# Minibinder variants against an HTH asnC-type domain-containing protein

The target was an HTH asnC-type domain-containing protein from Chloroflexota.

Target sequence: MDELDSRLIEELAKNARQSSAELSRKLGVSETTVRRRIRKLEKNGAITFAAILNPAKLGYSIIALIALEVDLGNIDKISESLALCPNVRYVSLCTGNHDIFIGTWFHSSAELTQFVKDYLAKVPGIRKSETFVILDVRKDEVGWLHSLEQTETSK

Starting minibinder: SDREEYIELLALGLAFYLKRRLERAGVTDAEAAAERAAERWRRRMRRSGGGPITEEERRDYVELREELLRELLEAARQ

Structure prediction before any mutation:
Amino acid sequence: MDELDSRLIEELAKNARQSSAELSRKLGVSETTVRRRIRKLEKNGAITFAAILNPAKLGYSIIALIALEVDLGNIDKISESLALCPNVRYVSLCTGNHDIFIGTWFHSSAELTQFVKDYLAKVPGIRKSETFVILDVRKDEVGWLHSLEQTETSK
Amino acid sequence: SDREEYIELLALGLAFYLKRRLERAGVTDAEAAAERAAERWRRRMRRSGGGPITEEERRDYVELREELLRELLEAARQ
Repeated sequence: MDELDSRLIEELAKNARQSSAELSRKLGVSETTVRRRIRKLEKNGAITFAAILNPAKLGYSIIALIALEVDLGNIDKISESLALCPNVRYVSLCTGNHDIFIGTWFHSSAELTQFVKDYLAKVPGIRKSETFVILDVRKDEVGWLHSLEQTETSK
Repeated sequence: SDREEYIELLALGLAFYLKRRLERAGVTDAEAAAERAAERWRRRMRRSGGGPITEEERRDYVELREELLRELLEAARQ
């Protein structure tokens, strides 16, 4: 990744809706060069274009991070199943005292309670869960509590 | 088997999703309706084979889930 790519990424991080013409003027290169570099960055997975959602404005008053300890043989099955749940916005496999870490959005604390009691508690192979209700988000440059489906099949 | 375990995990999520959406829509028998729909889905998946759940079946699950919700909401209005 060269200096032009780095400058392009920096501008897109400020405002991804800038036109090729605007970026061309700022970076001192042709619009064709801008479009080609963006295409390259998307193709190799360096960037992805998506809306970063504000859950509070969409009626989700509760953001919760949930750490799960699961039986080792069940990690893939459980994480894949959780990724299909609409309330679950982020799923990762992690190290430390837990195996799976999920980010969730709910309309209310009652919904969070139902999710834990009526869903997670019933999943075979989850041994423990620990829930962290987020009080305030001070920085979220990439919407890490909002998972975008991405594939690695092109590689 | 791995297929049966996957089916049970997906059925659990399906029942939870349908119940929650039906309750938000004011449907009075939401839990029973959701459980019946999830059970029908489980039986269908068990009849279709004993091999691992395919990638196509996983993609179809999301689409079918929304179709089931639409059907249940329509039935509740009658």

All structures and binding effects described here were inferred by computation, and none was observed in an experiment.

## The binder's first and third helices

The first variant combined D2N and Y6F in binder helix 1 with R65K in helix 3. The starting design, which served as the baseline, had no reliable placement on the target, so the old residues had no assignable partners. The result was a predicted loss. The variant also lacked a reliable placement, leaving no contacts to explain it.

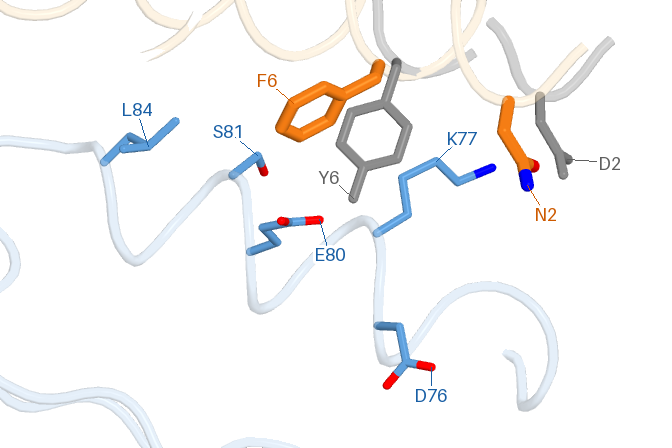
Binder replacements Y6F and D2N with target K77, E80 and L84; in close-ups, old side chains are gray, new ones orange and target residues blue. Throughout, dashed lines are the polar contacts of just the one model drawn; the description keeps to bonds found in a majority of the models.

E5Q swapped an acid in helix 1, with no known partner, for an amide of similar size. The prediction was essentially unchanged. Removing this charge did not settle the binder on the target, and the baseline stayed.

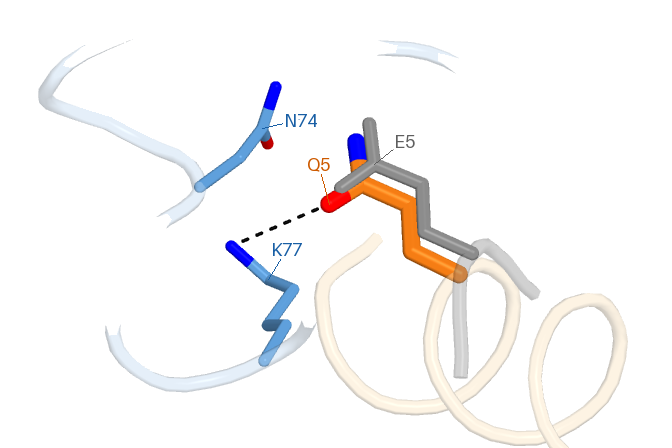
Binder E5Q with target N74 and K77.

Next, L12H and F16Y made helix 1 more polar, while Y61F removed a hydroxyl from helix 3. None of the old side chains had a dependable contact. The variant was inferior by the score, and with its position still uncertain, no single replacement could be blamed.

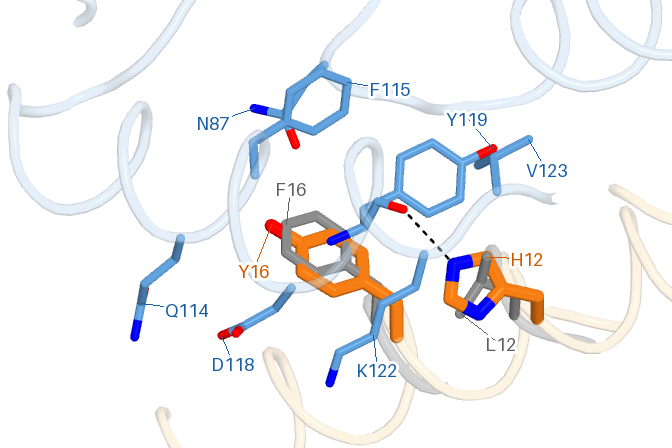
Binder F16Y and L12H with target F115, Y119, K122 and V123.

K19R exchanged one positive side chain for another in helix 1, where the lysine had no established partner. It made little predicted difference. Arginine offers more hydrogen-bond donors, but no trustworthy interface appeared, and it was not kept.

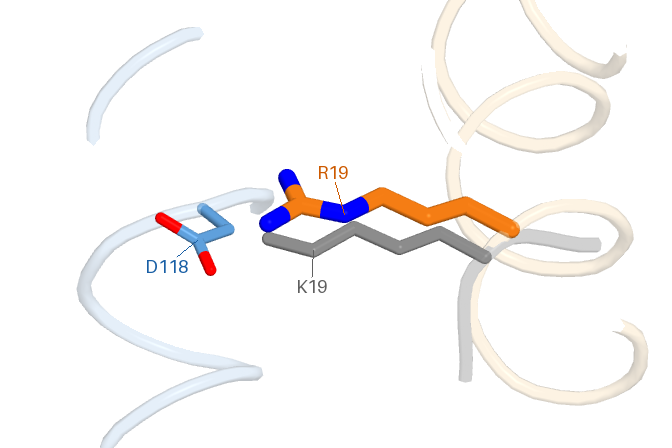
Binder K19R with target D118.

## The middle of helix 1 and neighbouring positions

L12A and Y17G cut back two large helix 1 side chains and came with Y61F in helix 3, all at positions without defined contacts. A predicted loss followed. Glycine tends to destabilize helices, which may have contributed, but the docking remained too uncertain to show a cause.

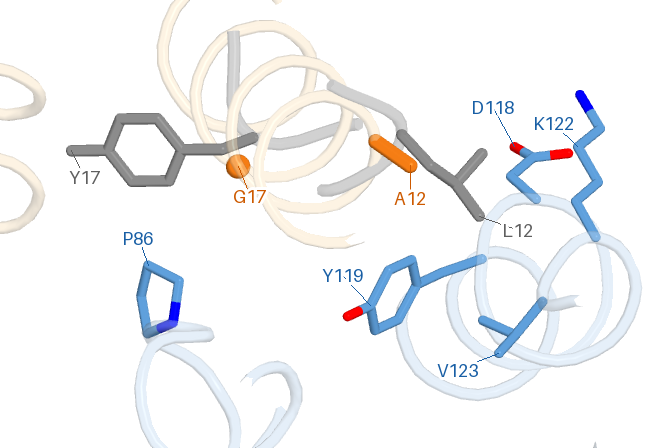
Binder L12A and Y17G with target P86, Y119 and V123.

E5M, L12N and K19L replaced two charges in helix 1 with hydrophobic groups and a leucine with an amide. The original partners were again unknown. This variant came out about level with the baseline and was set aside. It remained unplaced, so the tie did not show that a formed interface would tolerate these replacements.

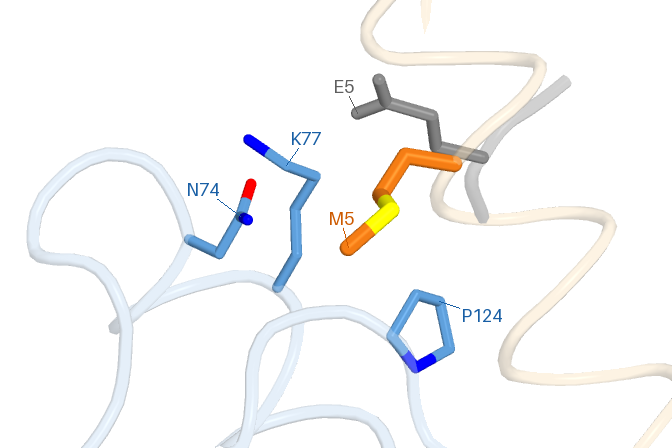
Binder E5M with target N74, K77 and P124.

Y61L, tried alone, replaced a helix 3 aromatic ring that had no assignable contact. By the score, it was inferior. This isolated a preference for tyrosine over leucine in the starting design, although no dependable structure revealed why.

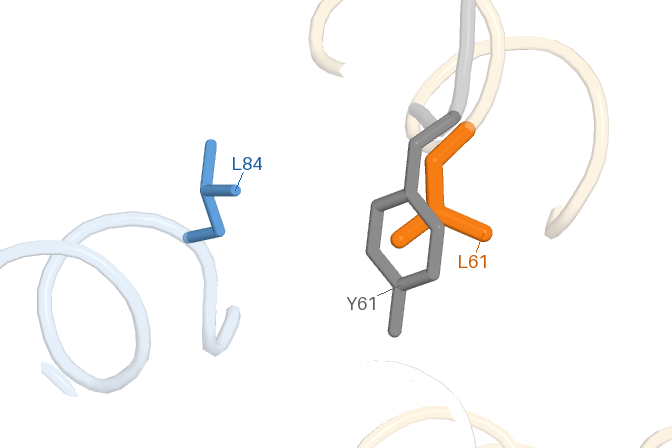
Binder Y61L with target L84.

Y6N, L9E and L12D put an amide and two acids along one face of helix 1, in place of residues with unresolved partners. The computation returned a loss. No credible binding mode emerged, though stripping hydrophobic groups from that face may have left it less to bury.

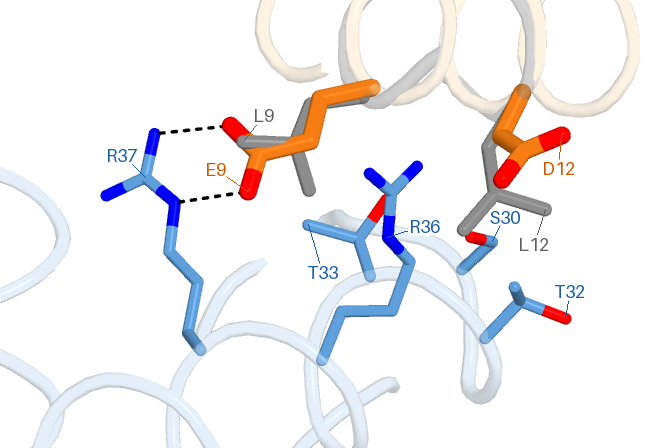
Binder L9E and L12D with target T32, R36 and R37, the old binder overlaid on the new pose.

L10F, L12H and G13K brought two rings and a long positive side chain into the middle of helix 1, where no contacts had been established. The baseline was superior by the score. Lysine needs far more room than glycine, but the variant's placement was too doubtful to demonstrate crowding.

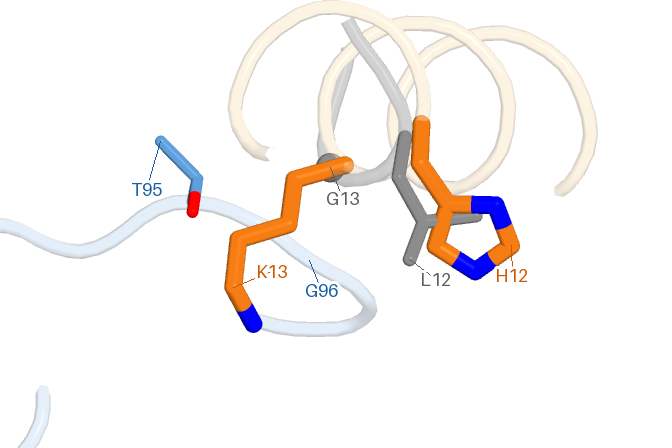
Binder G13K and L12H with target T95 and G96, the old binder overlaid on the new pose.

## Both ends of helix 1 and the adjoining helices

L9V and L12N altered two helix 1 leucines, and R65L removed a charge from helix 3. None of the three had a known partner. Together they gave a predicted loss, which the still unresolved interface could not explain.

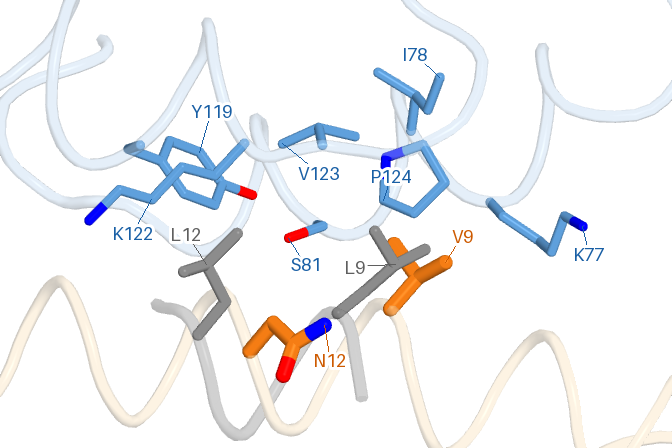
Binder L9V and L12N with target K77, S81, Y119 and V123.

Y6R and G13Y in helix 1 were joined by R58D, a charge reversal in helix 3, again without defined starting contacts. This variant proved inferior by the score. It had no settled position, so the three effects could not be separated.

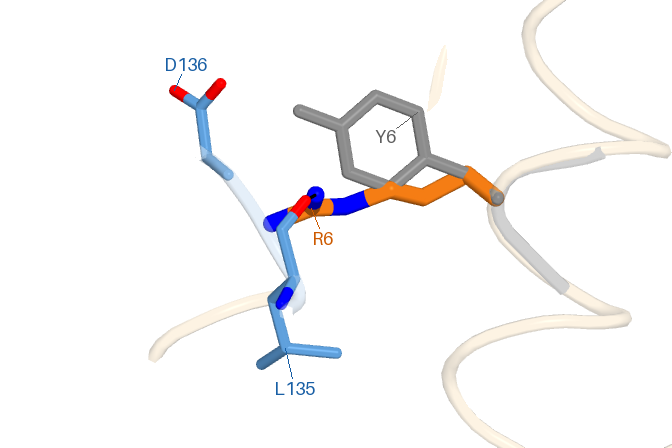
Binder Y6R with target L135 and D136, the old binder overlaid on the new pose.

R20Q replaced an arginine late in helix 1, also without an assignable partner, with a shorter, neutral amide. It produced a large predicted gain and became the baseline. The binder now had a credible position, with Q20 hydrogen-bonding to target N87. Because this replacement came alone, it earned the credit. An amide can both donate and accept hydrogen bonds, and it plausibly suited a spot where arginine was too long or its charge unwelcome.

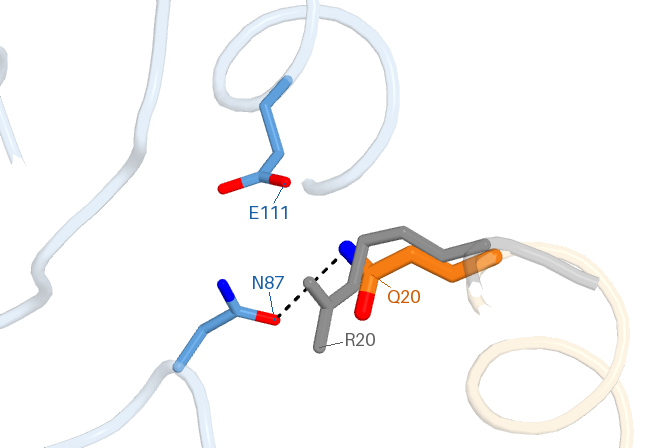
Binder R20Q with target N87 and E111.

The next variant added Y6R, L12N and M45V. Binder Y6 had rested against target K77 and hydrogen-bonded to E80, while binder L12 had nestled among target Y119, K122 and V123. M45, in helix 2, had no lasting contact with the target. The predicted loss was large, and the reliable placement disappeared. L12N was a reasonable suspect, since asparagine is a poor substitute for leucine against nonpolar surfaces. Its mild showing in an earlier combination had come when there was no defined interface to disrupt.

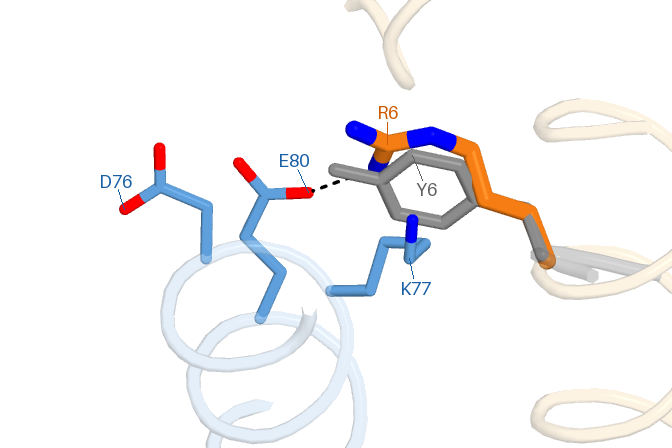
Binder Y6R with target D76, K77 and E80.

Y6R was then combined with E23R and W41F. As before, binder Y6 had contacted target K77 and E80. Binder E23 had only grazed target Q114, and W41 in helix 2 had no persistent target partner. This variant was superior by the score, and all three replacements entered the baseline.

R6 kept the packing against target K77 and formed a salt bridge with E80, while R23 brushed target Q114 and D118. Elsewhere, binder F16 picked up target C85 and left D118, Q20 packed against target E111, and R24 hydrogen-bonded to target H107. Binder E5 lost its packing on target K77. The new charge pair may have helped, although it was not isolated. Arginine was evidently tolerable at position 6, which pointed to L12N or M45V in the preceding loss.

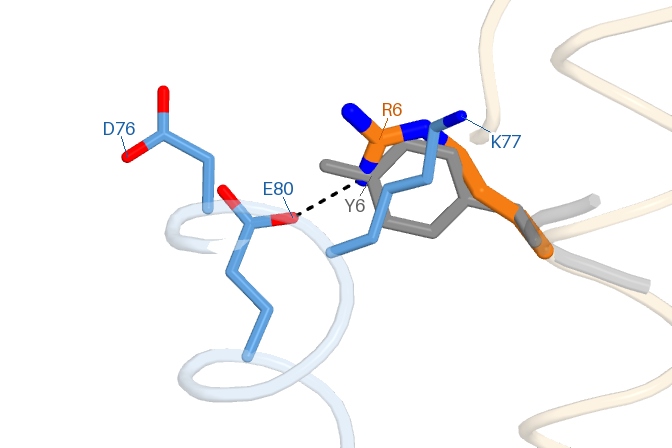
Binder Y6R alongside target D76, K77 and E80.

## The surface around target L84 and P86

L10M and R21E in helix 1 came with L64F in helix 3. Binder L10 had made only glancing contact with target S81 and L84, and neither R21 nor L64 had engaged the target consistently. The outcome was a predicted gain, so the three were carried forward. M10 now packed against target L84, perhaps because its longer, flexible side chain reached a surface that leucine scarcely could. E21 and F64 still had no steady target partners, though they might have contributed through the binder's own fold.

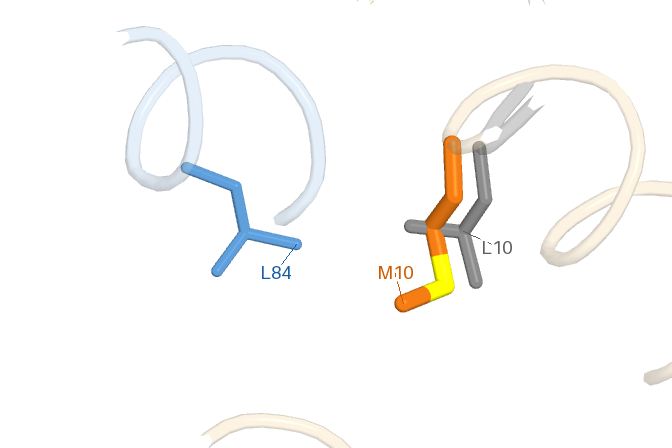
Binder L10M with target L84.

L9E, Y17L and Y61F changed three packing residues. Binder L9 had lain against target K77, S81 and V123, Y17 against target P86, and Y61 against target L84. The variant was far inferior by the score and could no longer be placed reliably. Glutamate at position 9 may have been costly because it put a charge beside a nonpolar valine. Losing the ring that covered the proline, or the hydroxyl at position 61, could also have mattered.

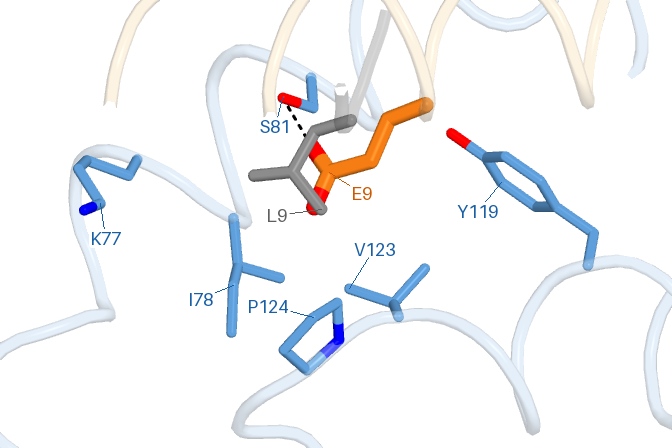
Binder L9E with target K77, S81 and V123.

## Binder position 16 and the charged contacts

D2E and E5D changed the lengths of two binder acids, each of which had formed a salt bridge with target K77. They accompanied F16I, at a ring that had packed against target C85, Q114, F115 and Y119. A large predicted loss resulted.

D5 kept its salt bridge and packed on target K77, but E2 hardly reached that lysine. I16 lay against target D118 instead of the ring's former partners. Binder L12 also lost target V123, and R24 lost its salt bridge with target E111. Binder Q20 gained hydrogen bonds to target Q114 and the E111 backbone, apparently without compensating. The likeliest reading was that a shorter, branched side chain could not fill the ring's place, although the altered acids may have shared the cost.

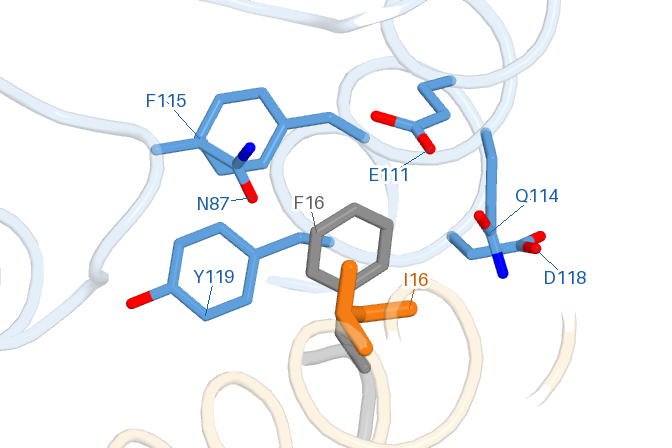
Binder F16I with target Q114, F115, D118 and Y119.

R6D, K19N and R65Y each removed a positive charge. Binder R6 had packed on target K77 and paired with E80, and K19 had paired with target D118. Binder R65 had hydrogen-bonded to the backbone of target L84 while resting on P86. The baseline was far superior by the score.

D6 only skimmed target K77, N19 had no steady partner, and Y65 kept the proline contact without the hydrogen bond. Binder D2 and Q20 also lost their bonds to target K77 and N87, respectively. New contacts from binder F16 to target D118, and from Y17 to target C85 and N87, did not appear to make up for this. The target's acids probably favored long, positive partners, and aspartate at position 6 may have been repelled by target E80.

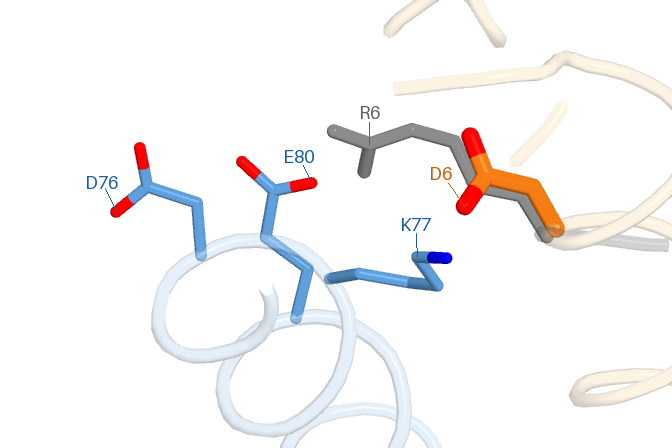
Binder R6D with target D76, K77 and E80.

F16S, K19R and R24N altered the later turns of helix 1. Binder F16 had sat among target C85, Q114, F115 and Y119, and K19 had formed a salt bridge with target D118. Binder R24 had packed against and hydrogen-bonded to target H107 while pairing with E111. The predicted loss was large.

S16 retained only target Y119, R19 made slight contact with D118, and N24 kept just a hydrogen bond to target E111. Binder R23 took up a salt bridge with target D118 and packed on Q114, and L9 gained a backbone hydrogen bond to target S81. As with isoleucine, losing the ring at position 16 coincided with losing much of its packing. That suggested a need for a broad aromatic side chain, though the changes at 19 and 24 could also have contributed.

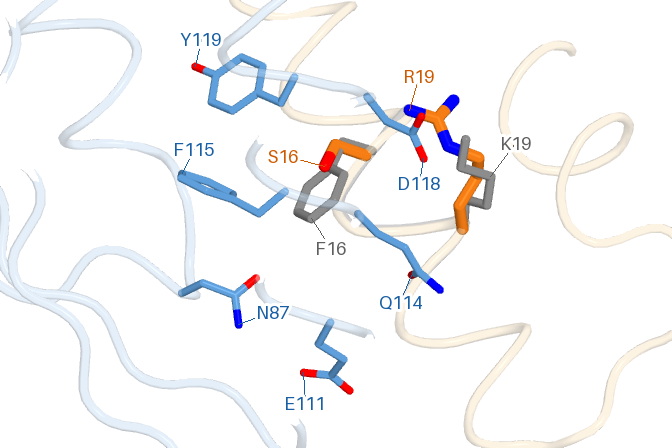
Binder F16S and K19R with target Q114, F115, D118 and Y119.

## The whole interface

The best design carried R20Q, then Y6R, E23R and W41F, then L10M, R21E and L64F. It was far superior to the start by the score, and its interface was predicted with confidence.

Final minibinder: SDREERIELMALGLAFYLKQELRRAGVTDAEAAAERAAERFRRRMRRSGGGPITEEERRDYVEFREELLRELLEAARQ

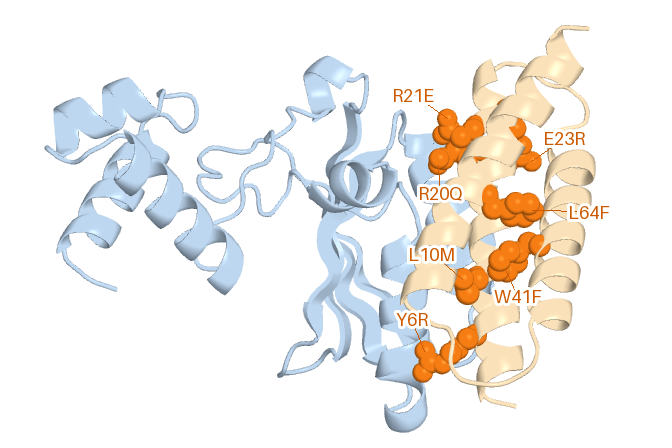
The final complex, with the target pale blue, the binder pale orange and side chains that differ from the start shown as orange spheres.

The predictions favored a hydrophobic face on binder helix 1: leucines at 9 and 12 against target V123 and its neighbours, methionine at 10 against L84, and phenylalanine at 16 against C85, F115 and Y119. Binder tyrosines at 17 and 61 covered target P86 and L84. The clearest single preference was for glutamine over arginine at binder position 20, beside target N87.

Around that core, the predictions favored complementary charges with suitable reach. Binder D2 and E5 met target K77, R6 and R58 met E80, K19 met D118, and R24 met E111 and H107. From helix 3, binder R65 supplied a hydrogen bond to the target's L84 backbone.

Once the interface had formed, they disfavored variants with polar residues at binder positions 9 or 12, smaller side chains at 16, or short acids or amides in place of the positive residues at 6, 19 and 24. Those replacements were tried in combinations, so the overall pattern was better supported than the cost of any one.